The target was an S24/S26 family peptidase from Bacillota, possibly a single domain of it.

Target sequence: MKQTGNIEQCLKDMGFAVVPISGTSMWPLLKEGKSQVQLVSGRTKQLKKGDIVLYRRKDGTLVLHRIIKIVKNNTYLVCGDHQWKSEEQIREDQILAAAQGFFINGRYIDEKIWWYRLYQKIWNGNLTIRRCCLAFLRLTGLEKKSLK

Starting antibody Fv (heavy chain H:, light chain L:, each numbered sequentially): VH: EVQLQESGPSLVKPSQTLSLTCSVTGDSVTRNVWSWIRKFPGNKLEYMGYISYRGSTYYHPSLKSRISITRDTSKNQYYLQLNSVTTEDTATYYCASHTGAVWGAGTTVTVSS VL: DIVLTQSPATLSVTPGDSVSLSCRASQSVELILHWYQQKSHESPRLLIKYANALESGIPSRFSGSGSGTDFTLSINSVETEDFGMYFCQQIYTRQYTFGGGTKLEIK

Modelled complex:
Amino acid sequence: MKQTGNIEQCLKDMGFAVVPISGTSMWPLLKEGKSQVQLVSGRTKQLKKGDIVLYRRKDGTLVLHRIIKIVKNNTYLVCGDHQWKSEEQIREDQILAAAQGFFINGRYIDEKIWWYRLYQKIWNGNLTIRRCCLAFLRLTGLEKKSLK
Amino acid sequence: EVQLQESGPSLVKPSQTLSLTCSVTGDSVTRNVWSWIRKFPGNKLEYMGYISYRGSTYYHPSLKSRISITRDTSKNQYYLQLNSVTTEDTATYYCASHTGAVWGAGTTVTVSS
Amino acid sequence: DIVLTQSPATLSVTPGDSVSLSCRASQSVELILHWYQQKSHESPRLLIKYANALESGIPSRFSGSGSGTDFTLSINSVETEDFGMYFCQQIYTRQYTFGGGTKLEIK
Repeated sequence: MKQTGNIEQCLKDMGFAVVPISGTSMWPLLKEGKSQVQLVSGRTKQLKKGDIVLYRRKDGTLVLHRIIKIVKNNTYLVCGDHQWKSEEQIREDQILAAAQGFFINGRYIDEKIWWYRLYQKIWNGNLTIRRCCLAFLRLTGLEKKSLK
Repeated sequence: EVQLQESGPSLVKPSQTLSLTCSVTGDSVTRNVWSWIRKFPGNKLEYMGYISYRGSTYYHPSLKSRISITRDTSKNQYYLQLNSVTTEDTATYYCASHTGAVWGAGTTVTVSS
Repeated sequence: DIVLTQSPATLSVTPGDSVSLSCRASQSVELILHWYQQKSHESPRLLIKYANALESGIPSRFSGSGSGTDFTLSINSVETEDFGMYFCQQIYTRQYTFGGGTKLEIK
């Protein structure tokens, strides 16, 4: 079901939603205005490193970022794919949903597809390497071209 | 691994209430969204409604005055209740996961006097 | 209600032929359309989710394409086990609807 209103209420009522990407924090995988994500609630007990989650910050803001590390007592370290500074101490009760799939370039991409799993492993493996890659992409102009 | 099995009467008289049970194995009834779907003679499929993770329900507007979908977490079952049936409710009734990945075998219900 | 119109109503083919089945929506459903197969005396079986993603365990001869209002299910080299009914379904709105179906039968 396409969600254009209160996503939190939709997830509570339906357990799933398809939402458009807002912002650039999940670039290069997800692009604002072009990509959508399929979210499923009820998967919070099965969350793994590398999963993309929708969570609510203390200020009430809804954020879609990737789990970098699972810490004791089911707290999480998260980071957007376009970032290299992580956000700490995300509790499981802050997590509303996890991504099950993506709509990228007019195609549905299941989270199990091999190239996504490879991307997840490589991009998520080392934030210092990611920072270097992002700096290179900015210096060459490729980031600006892709964001357009 | 996830299996669904419908049970209930095969014959119901007009004006009575049709009650069906779906038994869920291999998953918890509270950890998925579960649907009722029926197929009329002539191969027309109708989505009847669902019950969500937290027990919220959705019903097709044409049925909302007569339909109820409930669940019992201790029995791991969910239920269809359709009130005031007519011969037009004769169909094969299916339980299914909301994604359509898993379906029960279906149960044929005839509404006849 | 979003009406899904499937065509043709019946398609007669010989095993080995390649076929395309059409589903048209009365308004855009983007990519949020599924394809099901139902053989005689069986339950529906999910083939394609979200217009173009093959469900696990479904043979690669099945494929889906389209977006918005026009969708196509393609079967490359039909096998004898493929005969039966095919339905599209949209879940774009809460009022989920099915198409009227296409019967694939042996010539």

All structures and binding outcomes here were computed, and none was measured.

## Candidate 1

Introduced together, H:Y53→N, L:I32→V and L:N52→S greatly impaired predicted binding. In the starting design, the first parent, H:Y53 of CDR-H2 lay against target G15 and S41, and L:I32 of CDR-L1 against target V18. L:N52 of CDR-L2 touched target R107 and hydrogen-bonded to the G106 backbone. All three side chains shrank, but with no reliable model of the complex, none could be singled out. The parent stayed.

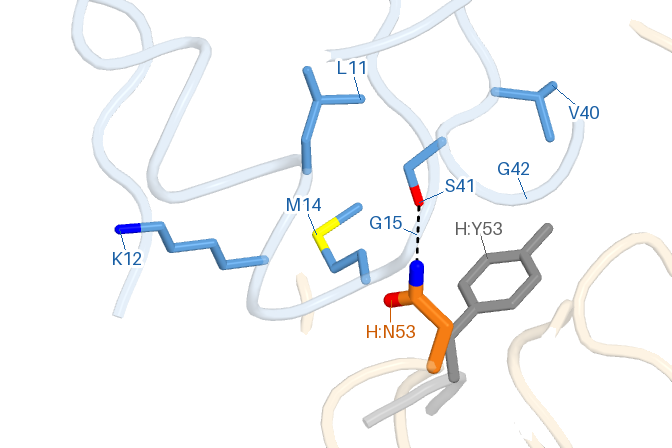
H:Y53→N near target G15 and S41, with the old side chain gray, the new one orange and target residues blue. The close-ups each come from a single predicted structure, whose polar contacts are dashed; the description keeps to bonds found in a majority of the models.

## Candidate 2

Next came H:S52→G, and predicted affinity worsened. This CDR-H2 serine had touched target M14 and hydrogen-bonded to the D13 backbone, while glycine held no lasting contact. Removing the side chain probably cost a foothold and may have loosened the loop. The swap was dropped.

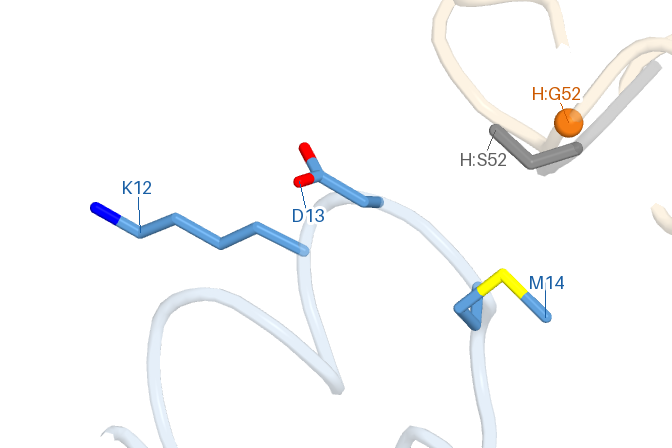
H:S52→G beside target K12, D13 and M14.

## Candidate 3

For L:E30→Q in CDR-L1, the prediction was reduced binding. Glutamate had formed a salt bridge with target K2 and a hydrogen bond with Q36. Glutamine, similar in size but neutral, kept neither, and L:R94 also lost target M1. These losses may have mattered in this parent, though they did not prove that the charge was essential. The parent was retained.

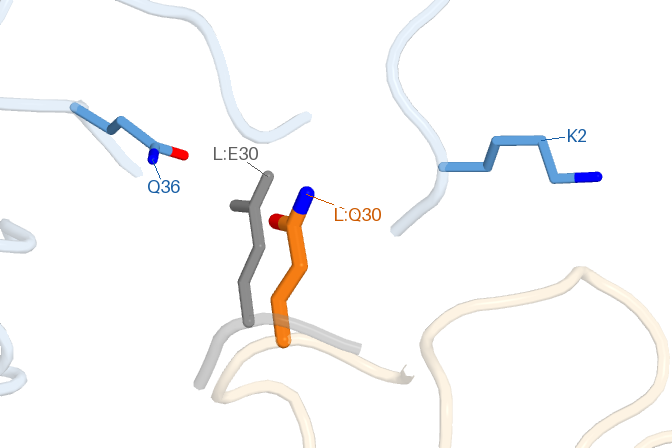
L:E30→Q near target K2 and Q36.

## Candidate 4

Placed in the same parent, L:E30→F severely impaired predicted binding. Phenylalanine could supply neither the salt bridge to target K2 nor the hydrogen bond to Q36. Its bulky ring may have suited this polar spot poorly, but no dependable pose emerged to show that. It was discarded.

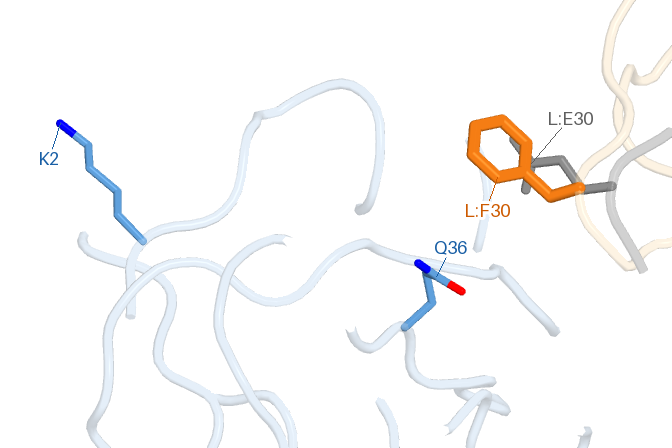
L:E30→F near target K2 and Q36.

## Candidate 5

With H:S56→R in CDR-H2, predicted affinity was maintained. Serine had rested against target D13, and arginine kept that contact while adding a salt bridge. Charge pairs often gain little once the loss of water and side-chain freedom is paid for, which may have applied here. The parent kept its serine.

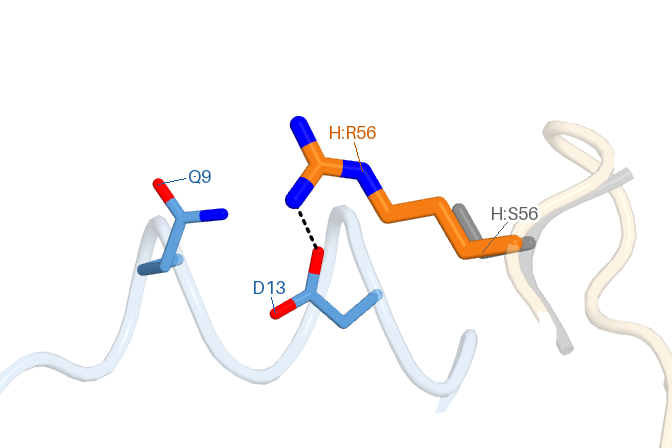
H:S56→R near target Q9 and D13.

## Candidate 6

The call for H:Y53→A was essentially no change in predicted binding. Alanine gave up the tyrosine's contacts with target G15 and S41 and touched T44 instead. The aromatic ring therefore seemed to have contributed little. The swap was not carried forward.

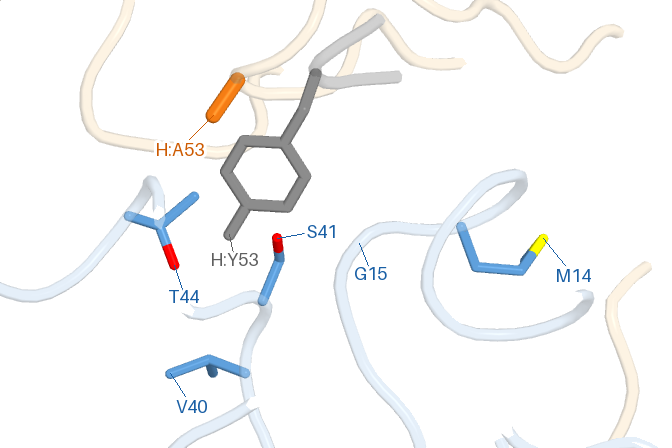
H:Y53→A near target G15, S41 and T44.

## Candidate 7

Introduced at the same position, H:Y53→L improved predicted binding. Where tyrosine had met target G15 and S41, leucine lay along D13, M14 and G15, and its backbone hydrogen-bonded to that of D13. H:V33 also reached target M14, although L:N52 lost its bond to G106.

A medium, branched side chain may have let the loop settle closer than tyrosine allowed while covering more surface than alanine. This candidate became the parent.

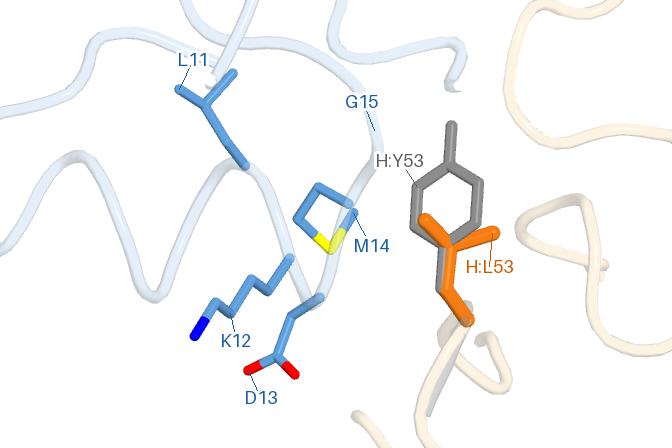
H:Y53→L near target D13, M14 and G15, with the old binder laid onto the new pose.

## Candidate 8

Under H:S52→A, L:Y50→F and L:Y92→V together, predicted affinity held steady. L:F50 in CDR-L2 lost the hydrogen bond to target Q38 but still packed against Q38, F103 and Y108, suggesting that the ring mattered more than the hydroxyl.

H:A52 only grazed target D13, which serine had packed against, and M14. L:V92 in CDR-L3 only brushed target K2, where tyrosine had made both packing and a backbone hydrogen bond. These losses were tolerated as a set, but the parent was unchanged.

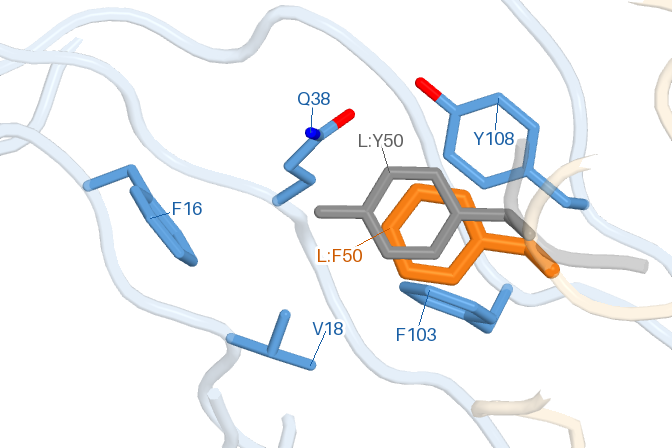
L:Y50→F near target Q38, F103 and Y108.

## Candidate 9

For H:L53→Y, H:R54→K and L:E30→D, the prediction was sharply reduced binding. The first swap undid the leucine. The others kept their charges but shortened their reach: H:R54 of CDR-H2 had touched target K12 and paired with D13, and L:E30 had paired with K2. No trustworthy pose was found, so the cause remained unresolved, and all three swaps were dropped.

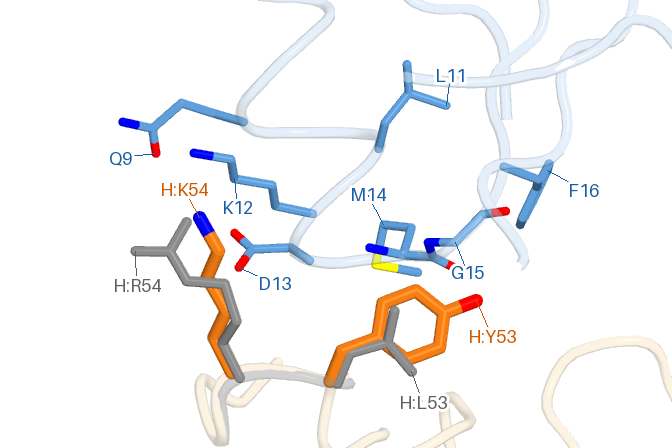
H:L53→Y and H:R54→K near target K12, D13, M14 and G15, with the variant laid onto the earlier design's pose.

## Candidate 10

On its own, H:R54→E had no appreciable effect on predicted binding. Glutamate still touched target K12 but traded the salt bridge with D13 for one with R43. H:L53 meanwhile left target D13 and M14 and reached T44. With both acidic and basic partners nearby, the loop could apparently accommodate either charge by shifting. The parent stayed.

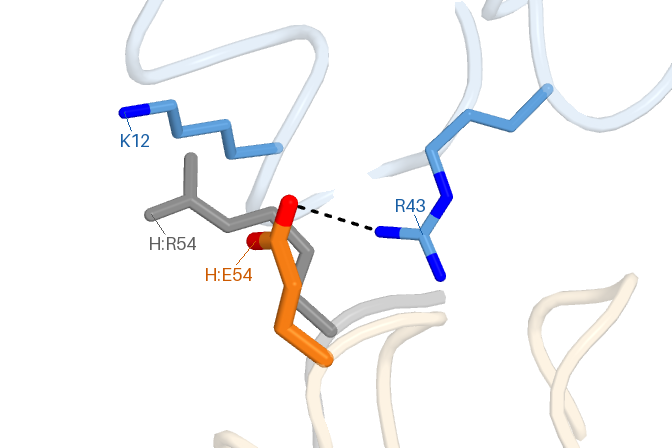
H:R54→E near target K12 and R43, with the old binder laid onto the new pose.

## Candidate 11

With L:E30→N, predicted affinity was maintained. Asparagine lost the links to target K2 and Q36, as glutamine had in the earlier parent. L:I32 left target K2 and gained M1 and F103, which perhaps compensated. The contacts did not clearly explain why the two amides fared differently, but the salt bridge appeared dispensable here. The swap was not kept.

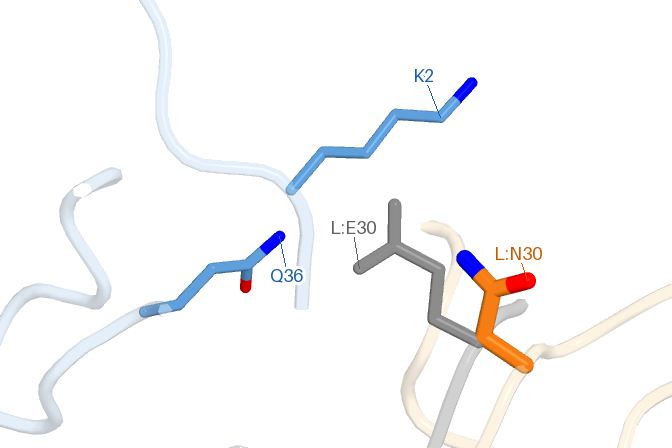
L:E30→N near target K2 and Q36.

## Candidate 12

The prediction for H:R54→E, H:H98→N and L:Y96→F together was enhanced binding. In CDR-H3, histidine had packed against target M14 and F16, whereas H:N98 hydrogen-bonded to the M14 backbone. In CDR-L3, tyrosine had only skimmed target M1 and M14, whereas the less polar L:F96 packed against the hydrophobic M14 and F16.

H:E54 touched target K12 without a salt bridge. H:L53 lost its hold on target D13, while the H:T30 and H:R31 backbones bonded to R43 and T44. Since H:R54→E alone had been neutral, the gain probably involved one or both of the other swaps. All three passed into the new parent.

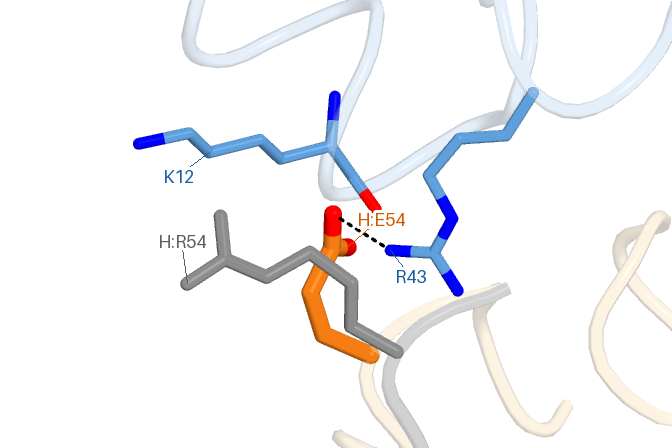
H:R54→E near target K12 and R43, with the old binder laid onto the new pose.

## Candidate 13

Introduced as a group, H:R31→S, H:S52→A and L:A53→I greatly impaired predicted binding. H:R31 of CDR-H1 had bonded to target T44 through its backbone, H:S52 had grazed K12 and D13, and L:A53 of CDR-L2 had packed against Y108. Isoleucine might have crowded that ring, but with no credible pose, the loss could not be assigned to any one swap. The parent was retained.

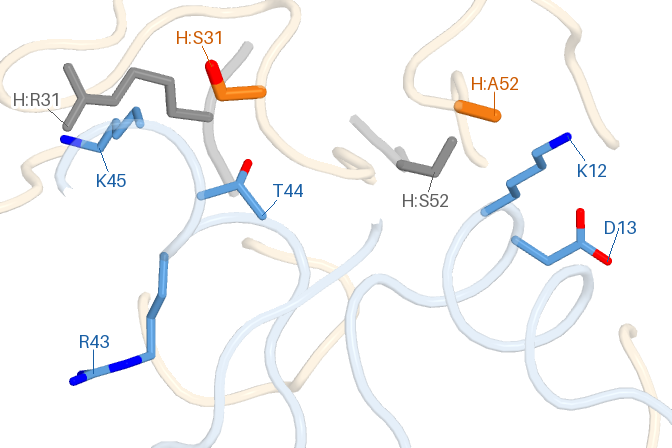
H:R31→S and H:S52→A near target K12, D13, R43 and T44.

## Candidate 14

With L:A53→G, predicted affinity improved. Glycine made only faint contact with target Y108, so the local change did not explain the result. The gains lay elsewhere: H:Y50 hydrogen-bonded to target D13, H:L53 reached S41 and H:N98 reached F16. Removing the methyl group may have let the whole Fv seat differently. This candidate became the parent.

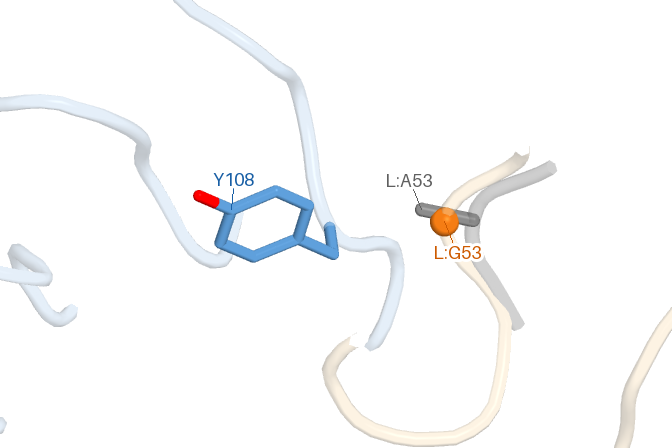
L:A53→G beside target Y108.

## Candidate 15

For L:E30→T, the predicted call was essentially unchanged binding. In this parent, glutamate only brushed target T4 and Q36, so there seemed little to lose when threonine made no stable contact. L:Y92 gained contacts with target Q3 and T4, while H:L53 lost S41 and H:N98 lost F16. The swap was not adopted.

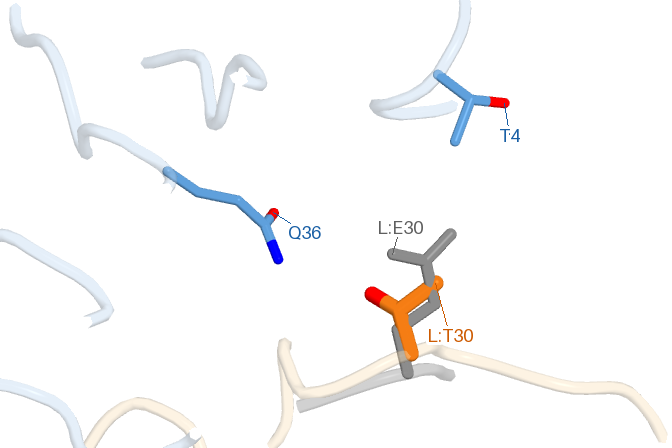
L:E30→T near target T4 and Q36.

## The resulting design

Candidate 14 was the best overall, carrying H:Y53→L, H:R54→E, H:H98→N, L:A53→G and L:Y96→F. Its interface was modelled with confidence, and its predicted binding was far better than that of the starting design.

Final sequence: VH: EVQLQESGPSLVKPSQTLSLTCSVTGDSVTRNVWSWIRKFPGNKLEYMGYISLEGSTYYHPSLKSRISITRDTSKNQYYLQLNSVTTEDTATYYCASNTGAVWGAGTTVTVSS VL: DIVLTQSPATLSVTPGDSVSLSCRASQSVELILHWYQQKSHESPRLLIKYANGLESGIPSRFSGSGSGTDFTLSINSVETEDFGMYFCQQIYTRQFTFGGGTKLEIK

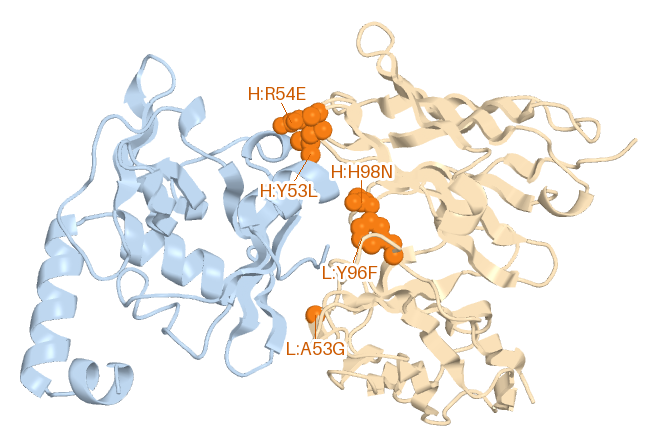
The whole final complex, with the target pale blue, the binder pale orange and side chains that differ from the start as orange spheres.

## What the target wanted

The predictions favored hydrophobic cover for target M14 and F16, supplied by H:V33, H:Y50 and L:F96, with H:N98 bonding to the M14 backbone. The choices at H:98 and L:96 were only tested together. Beside them, target D13 took a hydrogen bond from H:Y50 and a salt bridge from L:R94. At H:53, leucine was preferred to tyrosine or alanine, and H:52 fared better with serine than with glycine.

On the light-chain side, the models favored an aromatic ring at L:50 against target Q38, F103 and Y108, and glycine over alanine at L:53. L:K49 paired with target D110, L:N52 bonded to the G106 and Y108 backbones, and L:I91 and L:Y92 held Q3 through their own backbones.

Salt bridges were a poor guide to predicted gains. Adding one at H:56 changed little, H:54 accepted either charge, and L:30 tolerated asparagine or threonine in later parents. The single swaps to avoid were phenylalanine and, at least in the starting design, glutamine at L:30, along with glycine at H:52. The combinations in candidates 1, 9 and 13 were also strongly disfavored, though their members could not be judged separately.